# Reading a minibinder interface on a GAF domain, one variant at a time

The target is a GAF domain-containing protein from Actinomycetota.

Target sequence: MSTPDADELLRQAVATLAVREDCAWAGIFFVEEDRLVLGPEAGTPDPGRRTTVPVVWRDTRVAELAADGAVDPADLETVAAEIADLCLVGWDTGGESWES

Starting minibinder: NPPPQKLSKNQRRRLRFIRREAGRQLVRARQGRIPNFSRSFVEEARDFFREVRRMRLSREDRRVLRALHPQLADLLAGDPELLGIFLAQ

Here is the predicted structure of the unmutated complex.
Amino acid sequence: MSTPDADELLRQAVATLAVREDCAWAGIFFVEEDRLVLGPEAGTPDPGRRTTVPVVWRDTRVAELAADGAVDPADLETVAAEIADLCLVGWDTGGESWES
Amino acid sequence: NPPPQKLSKNQRRRLRFIRREAGRQLVRARQGRIPNFSRSFVEEARDFFREVRRMRLSREDRRVLRALHPQLADLLAGDPELLGIFLAQ
């Protein structure tokens, strides 16, 4: 299969963030029921330096995008807007709960 | 009034299937390709939304479904026949 699915694009988004010099780690937490469940992530976590922005599709918060380091929240908001539709429909393969 | 209903195990599996297929077609659309939903998928999705529309779901479940339904309709916008099937009451 040469066509990436939504999950792969989400993995690419966090991997791209984690390549930045100002970003040690990036991850997407999906809203599942009333919990946040970590899905794709890249890099080495440093939770004490975490910045989180909401991922909103239309009027619905579907996920939270997080990055550890010194990433400008405005840059995270740009990525969150780019991936919002993917977060609504992606990151659920095989019928299982979203797990990291 | 009675408490909110929850999606059954079967309904959750159908929802996951619908989301997975919508995701595949969304990726195709992002690549500039025309979504290629099957008629049987569209009929199954229509039936699912008709079924759950009548349920007294929790606020969270309603929000997910209310976001997903128009997103799927948007992906079908290029195929008036399939869109008509999807939106049929």

Nobody has measured binding here: the structures and the effects described below are all outputs of a structure prediction model.

## Helix 1 and the charged edge of helix 3

The first variant is R16D/P70E, and it ranks far higher than the starting design. In the start, the binder's Arg16 on helix 1 forms a salt bridge with the target's Asp92. Asp16 gives that up and puts a like charge nearby, so this contact doesn't explain the gain. On helix 3, Pro70 has no steady partner, while Glu70 forms a salt bridge with the target's Arg58. The binder's Glu60 also gains one with the target's Arg61. The new acid-base pairs probably contribute, but the two changes aren't separated. This variant becomes the reference.

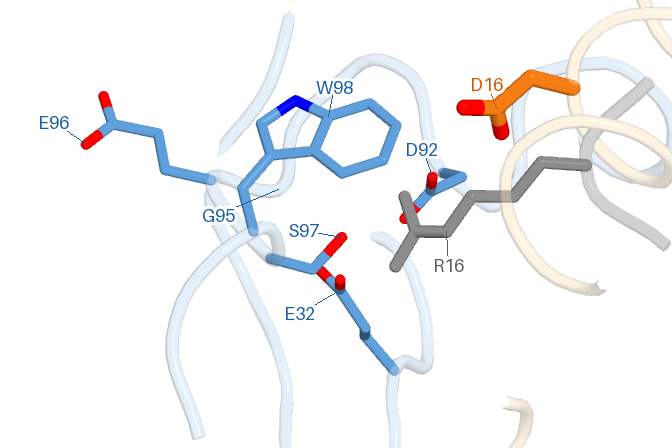
Close-up of R16D, with the old side chain in gray, the new one in orange and target residues including Asp92 and Glu32 in blue. Here and below, any dashes link polar atoms that lie close in one sampled model; some don't hold up in repeat predictions, and the text doesn't count them.

Next comes V27Y/E70Y, which is expected to hurt badly. In the reference, the binder's Val27 sits on helix 1 against the target's Asp5 and Leu9. Tyr27 keeps both and adds Pro4, so contact isn't lost there. Tyr70, however, has no steady partner where Glu70 paired with the target's Arg58, and the salt bridges from the binder's Arg12 to Glu33 and Glu60 to Arg61 go too. Lost charge pairing is a plausible reason. The reference stays as it was.

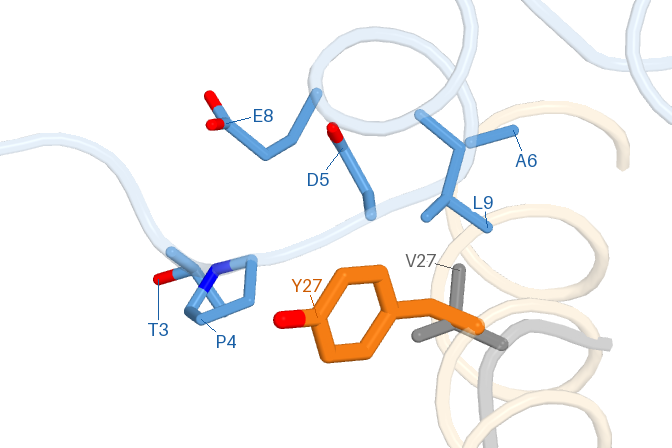
Close-up of V27Y beside the target's Pro4, Asp5 and Leu9.

With V27E/E60L, the score again falls far below the reference, which is kept. The model no longer settles on a reliable way for this binder to dock, so there are no new contacts to read. What is at stake is clear from the reference: Val27 against the target's Asp5 and Leu9, and Glu60 on helix 3 lying along Val31 and paired with Arg61. Glu27 would put a negative charge near Asp5, and Leu60 can't form a salt bridge. Either could matter.

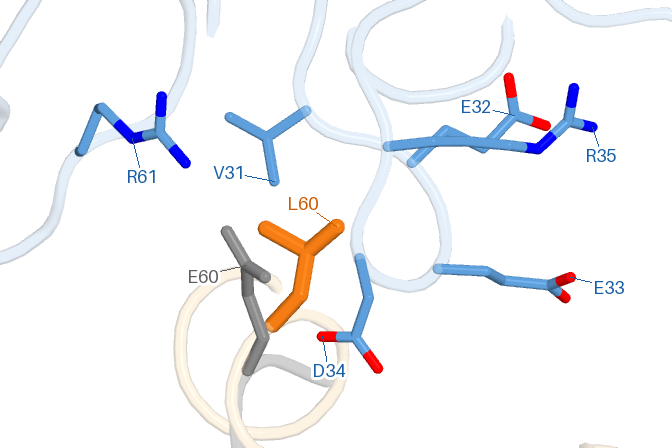
Close-up of E60L, with the variant laid onto the earlier design's pose, near the target's Val31, Asp34 and Arg61.

K9V/R30N is far inferior by the score, and the reference carries on. Lys9, near the start of helix 1, has no steady contact to lose. Arg30, farther along that helix, does a lot: its side chain hydrogen-bonds to the backbone of the target's Glu82, pairs with Asp85 and lies over Leu86. Asn is shorter and uncharged, so it can't replace the salt bridge. That is the likelier cause, though the predicted docking is lost altogether and the two changes came together.

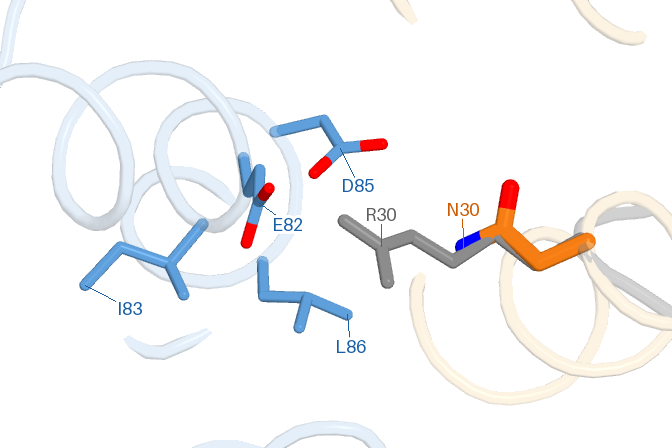
Close-up of R30N, with the variant laid onto the earlier design's pose, near the target's Glu82, Asp85 and Leu86.

How does R19I/L26R do? It ranks far lower, and the reference is unchanged. Both residues are on helix 1. The reference's Arg19 hydrogen-bonds through its side chain to the backbone of the target's Leu88 and Gly90 and rests on Val89 and Trp91. Leu26 lies against Asp85 and Leu86. Ile19 can't make the side-chain hydrogen bonds, and Arg26 swaps a greasy residue for a charged one. No dependable pose remains to show which change does the damage.

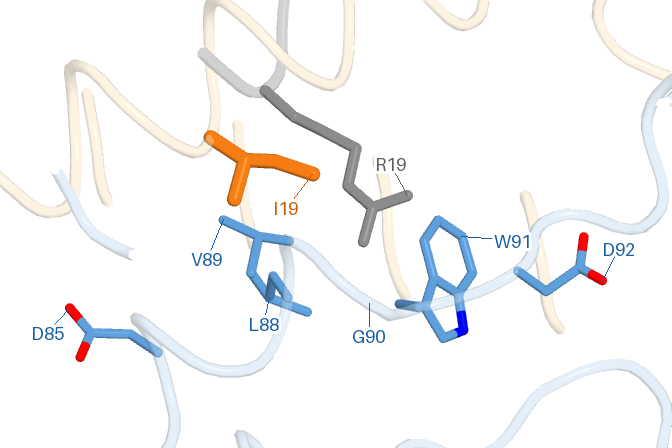
Close-up of R19I near the target's Leu88, Val89, Gly90 and Trp91.

## The face of helix 3 and its neighbors

R63E/A67W scores far below the reference and isn't carried forward. Both positions are on helix 3. Residue 63 only grazes the target's Thr60, as Arg or as Glu. Ala67 is a small residue against Leu88. Trp67 touches more, reaching Trp57, Arg58 and Leu88 and hydrogen-bonding to Thr60, yet Glu60 loses its contact with Val31 and its salt bridge with Arg61. The bulk of Trp may disturb its surroundings, so extra contact at one position needn't mean a better interface.

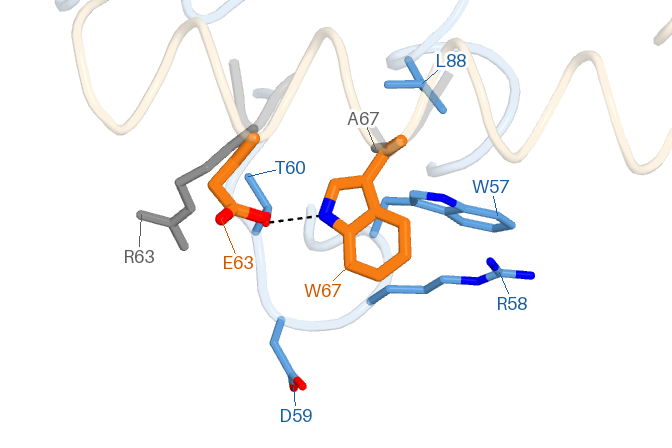
Close-up of A67W and R63E near the target's Trp57, Arg58, Thr60 and Leu88.

F17H/D61Q is superior by the score and becomes the new reference. Position 17, on helix 1, has no steady target contact before or after. On helix 3, Asp61 merely brushes the target's Glu33 and Trp91, whereas Gln61 lies against Glu33. Replacing an acid with a neutral side chain beside Glu33 should ease repulsion, which fits the gain. Arg12 does lose its salt bridge with Glu33, and the contacts can't say whether His17 helps.

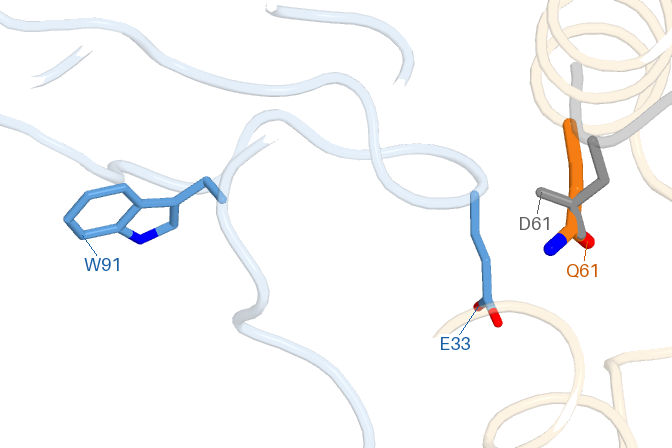
Close-up of D61Q near the target's Glu33 and Trp91.

Measured against that new reference, A22E/A67H ranks lower, and the reference holds. Ala22 on helix 1 grazes the target's Val89; Glu22 finds no steady partner. Ala67 now rests among Trp57, Thr60 and Leu88. His67 keeps Trp57, gains Arg58 and a hydrogen bond to Asp59, but leaves Thr60 and Leu88. The binder also docks differently. The larger, more polar side chains may not suit the original fit, but the shift makes the two effects hard to untangle.

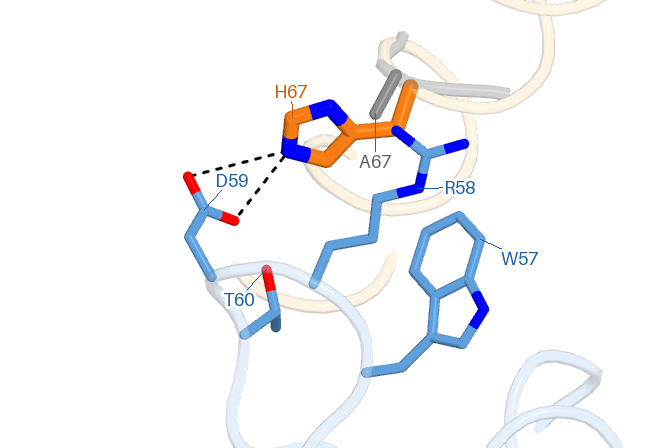
Close-up of A67H, with the old binder laid onto the new pose, near the target's Trp57, Arg58, Asp59 and Thr60.

G23W/R63Q is expected to hurt a great deal, so the reference remains. Gly23 on helix 1 has only light contact with the target's Ala6 and Val89, and Arg63 only light contact with Thr60. No trustworthy docking is predicted for the variant. Going from Gly to Trp is the largest possible increase in side-chain size, and a clash at this close spot is a reasonable guess; Gln63 can't be ruled out as a contributor.

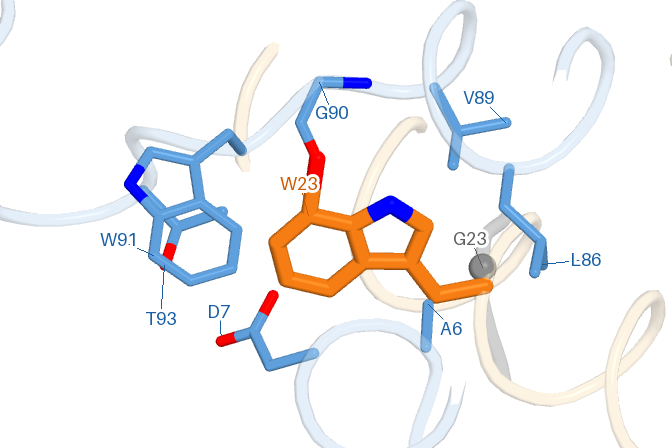
Close-up of G23W near the target's Ala6, Val89 and Trp91.

For A67L/L68K, the rank is lower, though not drastically, and the reference stands. Leu67 touches the same target residues as Ala67: Trp57, Thr60 and Leu88. Next to it, Leu68 had only brushed Leu88 and Val89, while the side chain of Lys68 hydrogen-bonds to the backbone of Leu88, Val89 and Trp91. Even so, the binder shifts, and the Glu60 to Arg61 salt bridge and the Gln61 contact with Glu33 disappear. The added bulk at 67 may push the helix, but Lys68 may share the blame.

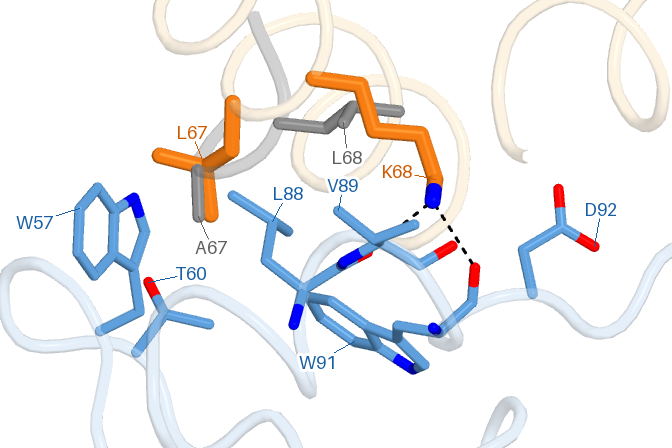
Close-up of A67L and L68K near the target's Trp57, Thr60, Leu88 and Val89.

## Helix 1, from Val27 back to Arg12

V27F/Q31Y falls far below the reference and is dropped. The reference's Val27 nestles against the target's Asp5, Ala6 and Leu9. Phe27 trades Ala6 for Pro4. Gln31, farther along helix 1, had skimmed Thr3 and Pro4, and Tyr31 has no steady contact. Some contacts actually appear elsewhere, including a salt bridge from the binder's Arg12 to Glu33. The contact list therefore doesn't account for so large a loss, though a poor fit for the bigger rings is possible.

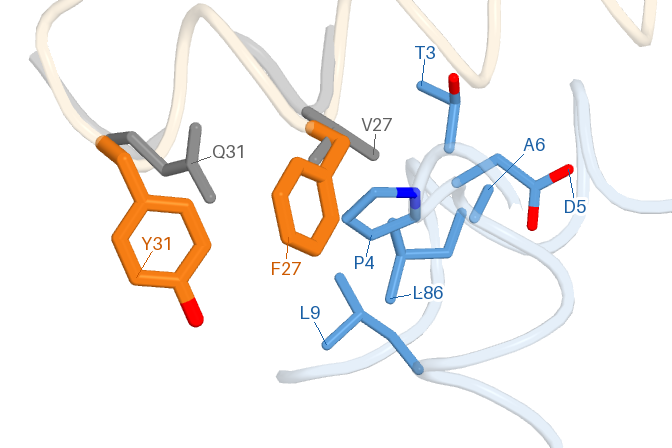
Close-up of V27F and Q31Y near the target's Pro4, Asp5, Ala6 and Leu9.

R30A/Q31I also ranks far lower, leaving the reference in place. Arg30 still holds the target's Glu82 backbone, Asp85 and Leu86 in the reference, while Gln31 has only slight contact with Thr3 and Pro4. The model finds no dependable pose for the variant. Ala30 has neither the charge nor the length to do Arg30's work, which makes it the stronger suspect, without clearing Ile31.

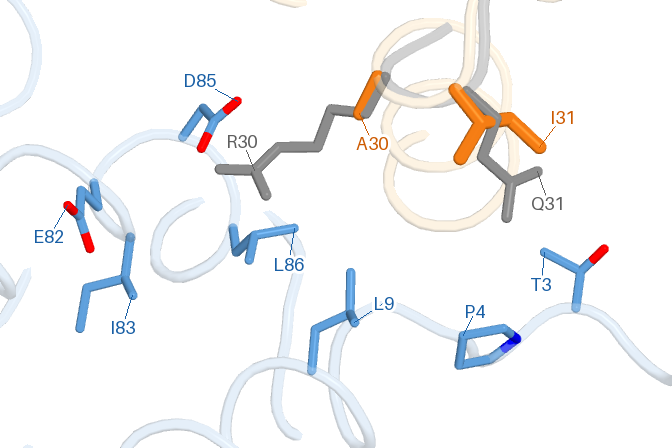
Close-up of R30A and Q31I, with the variant laid onto the earlier design's pose, near the target's Glu82, Asp85, Leu86 and Pro4.

K9L/L68I scores below the reference, which is retained. Lys9 skims the target's Trp98 and Glu99; Leu9 keeps only the light touch on Trp98. On helix 3, Ile68 rests more firmly on Leu88 than Leu68 did. Meanwhile Gln61 loses Glu33 and Val64 loses Val31. Those losses fit a weaker predicted interface, but nothing in the contacts shows which change causes them.

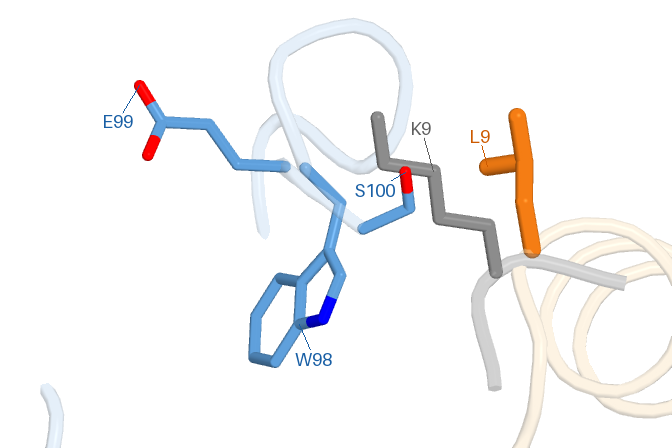
Close-up of K9L near the target's Trp98 and Glu99.

R12K/A67M is far inferior by the score, and the reference goes unchanged. Arg12 on helix 1 forms a salt bridge with the target's Glu32. Lys12 has the same charge but only brushes Glu33. Met67 keeps all of Ala67's neighbors and adds Arg58, while Glu70 loses its contact with Trp57. The missing salt bridge is one possible reason; the longer side chain at 67 is another.

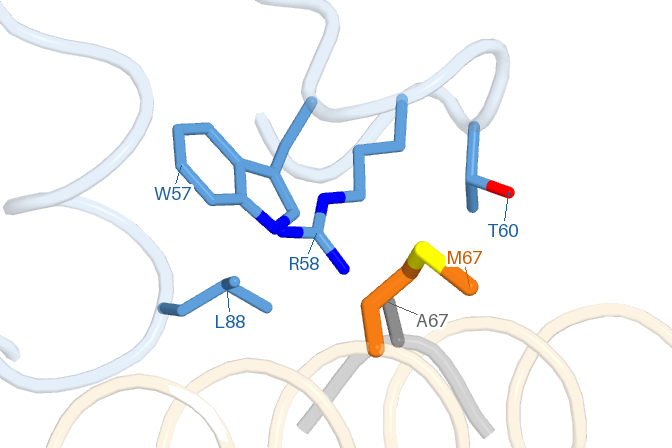
Close-up of A67M near the target's Trp57, Arg58, Thr60 and Leu88.

## Positions 16, 19 and 70, and the Ala67–Leu68 pair

D16R/E70P puts back the starting residues at both positions, and it ranks far below the reference, which stays. Asp16 has no steady contact here, and Arg16 only grazes the target's Asp92 and Thr93. Glu70 lies on Trp57 and pairs with Arg58; Pro70 still touches Arg58 but has no charge to pair with it. The salt bridge from Glu60 to Arg61 vanishes as well. Loss of the acid at 70 is a sensible reading, although position 16 changed with it.

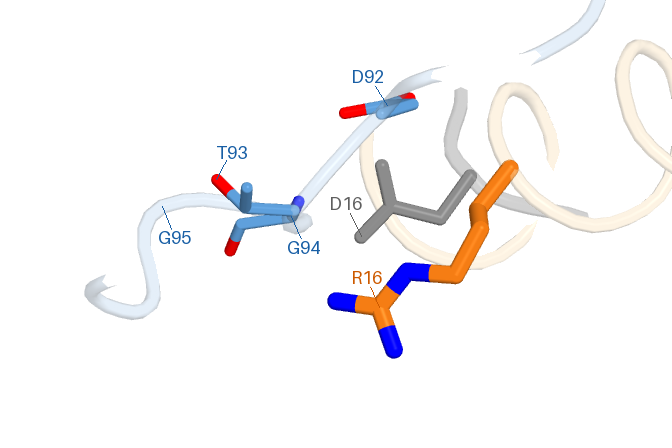
Close-up of D16R near the target's Asp92 and Thr93.

A67G/L68R is predicted to be far worse, so the reference is kept. Gly67 only skims Trp57 and Leu88 and no longer reaches Thr60, as expected when a side chain is removed. Arg68 gains a side-chain hydrogen bond to the backbone of Leu88 and rests on that residue, and Arg19 picks up a salt bridge with the target's Asp7. These gains don't rescue the variant. The gap left at 67 may be one cause.

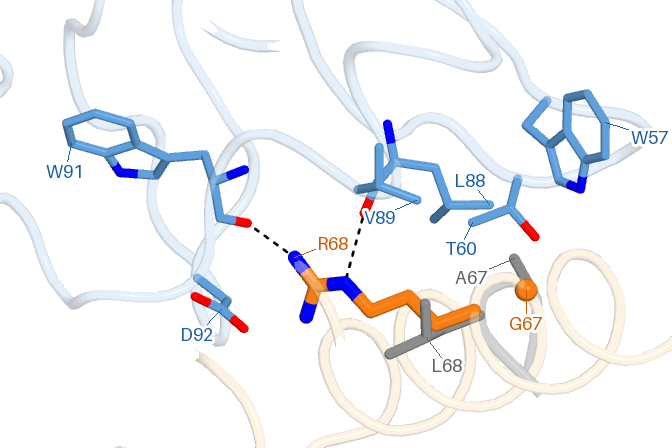
Close-up of L68R and A67G near the target's Trp57, Thr60, Leu88 and Val89.

R19L/Q71T scores about level with the reference, which isn't replaced. Leu19 stays on Val89 and adds Asp92. On helix 3, the side chain of Gln71 had hydrogen-bonded to the backbone of Asp85 and lain on Trp57 and Leu88; Thr71 instead hydrogen-bonds to Trp57. The binder shifts, trading the Glu60 to Arg61 salt bridge and two other contacts for new ones, such as a hydrogen bond from Arg63's backbone to Thr60. Gains and losses may roughly cancel.

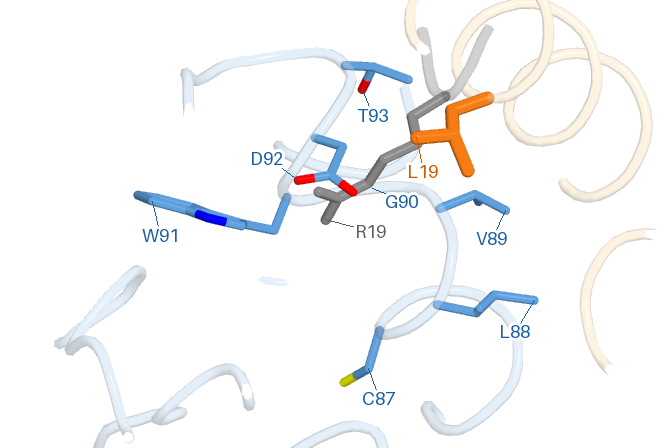
Close-up of R19L near the target's Leu88, Val89 and Asp92.

R66E/L68F is expected to help, and it becomes the reference. Residue 66 on helix 3 has no steady target contact as Arg or as Glu. Leu68 had only grazed Leu88 and Val89, whereas Phe68 sits firmly on Val89. Arg12 also gains a salt bridge with Glu33. A larger, aromatic, nonpolar side chain beside Val89 plausibly explains part of the gain, with Glu66's share unknown.

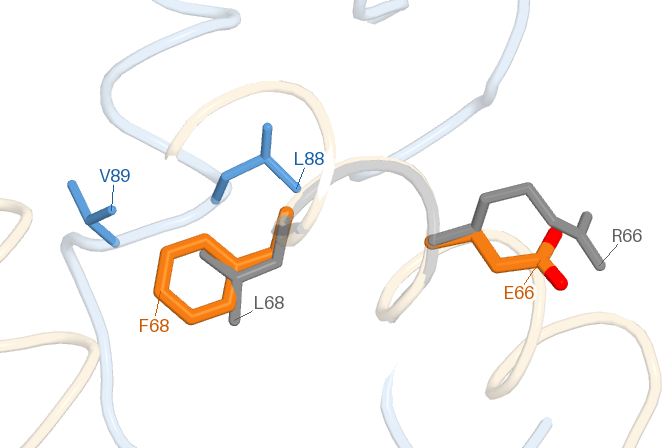
Close-up of L68F and R66E near the target's Leu88 and Val89.

The best design overall is this one, carrying R16D/F17H/D61Q/R66E/L68F/P70E relative to the start.

Final minibinder: NPPPQKLSKNQRRRLDHIRREAGRQLVRARQGRIPNFSRSFVEEARDFFREVRRMRLSREQRRVLEAFHEQLADLLAGDPELLGIFLAQ

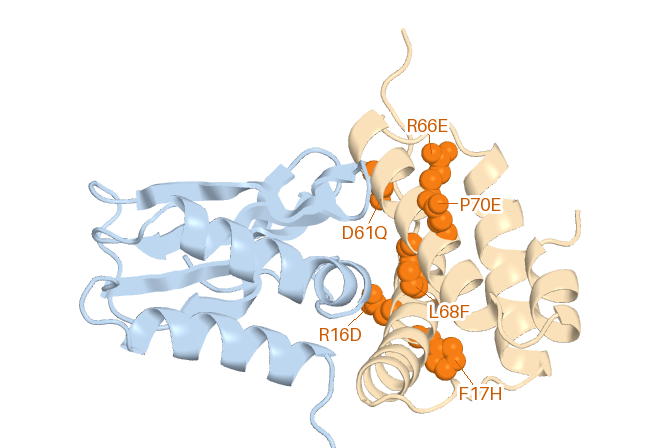
The whole final complex, with the target in pale blue, the binder in pale orange and the side chains that differ from the start as orange spheres.

## What this target wants from a binder

The predictions favor a binder that meets this target with two helices, each mixing charged and nonpolar contacts.

On helix 1, keep Arg30 for the target's Glu82 backbone, Asp85 and Leu86: both Asn and Ala versions lose the predicted docking. Val27 seems to suit the spot by Asp5 and Leu9, since Tyr, Phe and Glu variants all rank far lower. Leu26 gives a nonpolar contact with Leu86, and Arg12 can pair with Glu32 and Glu33. Position 19 is less settled: Leu appears in a variant that breaks even, Ile in one that fails badly.

On helix 3, acids at 60 and 70 match the target's Arg61 and Arg58, and neutral Gln61 sits well beside Glu33. Ala67 looks best left small but not absent: Trp, His, Leu, Met and Gly versions all rank lower. Position 68 favors nonpolar bulk near Val89, with Phe in the best design and Lys, Arg and Ile in lower-ranked variants.

Avoid trading away salt bridges for a larger contact area, and avoid bulk at Gly23. Every variant here pairs two changes, so these lessons are leanings; single changes at 16, 27, 67 and 68 would test them best.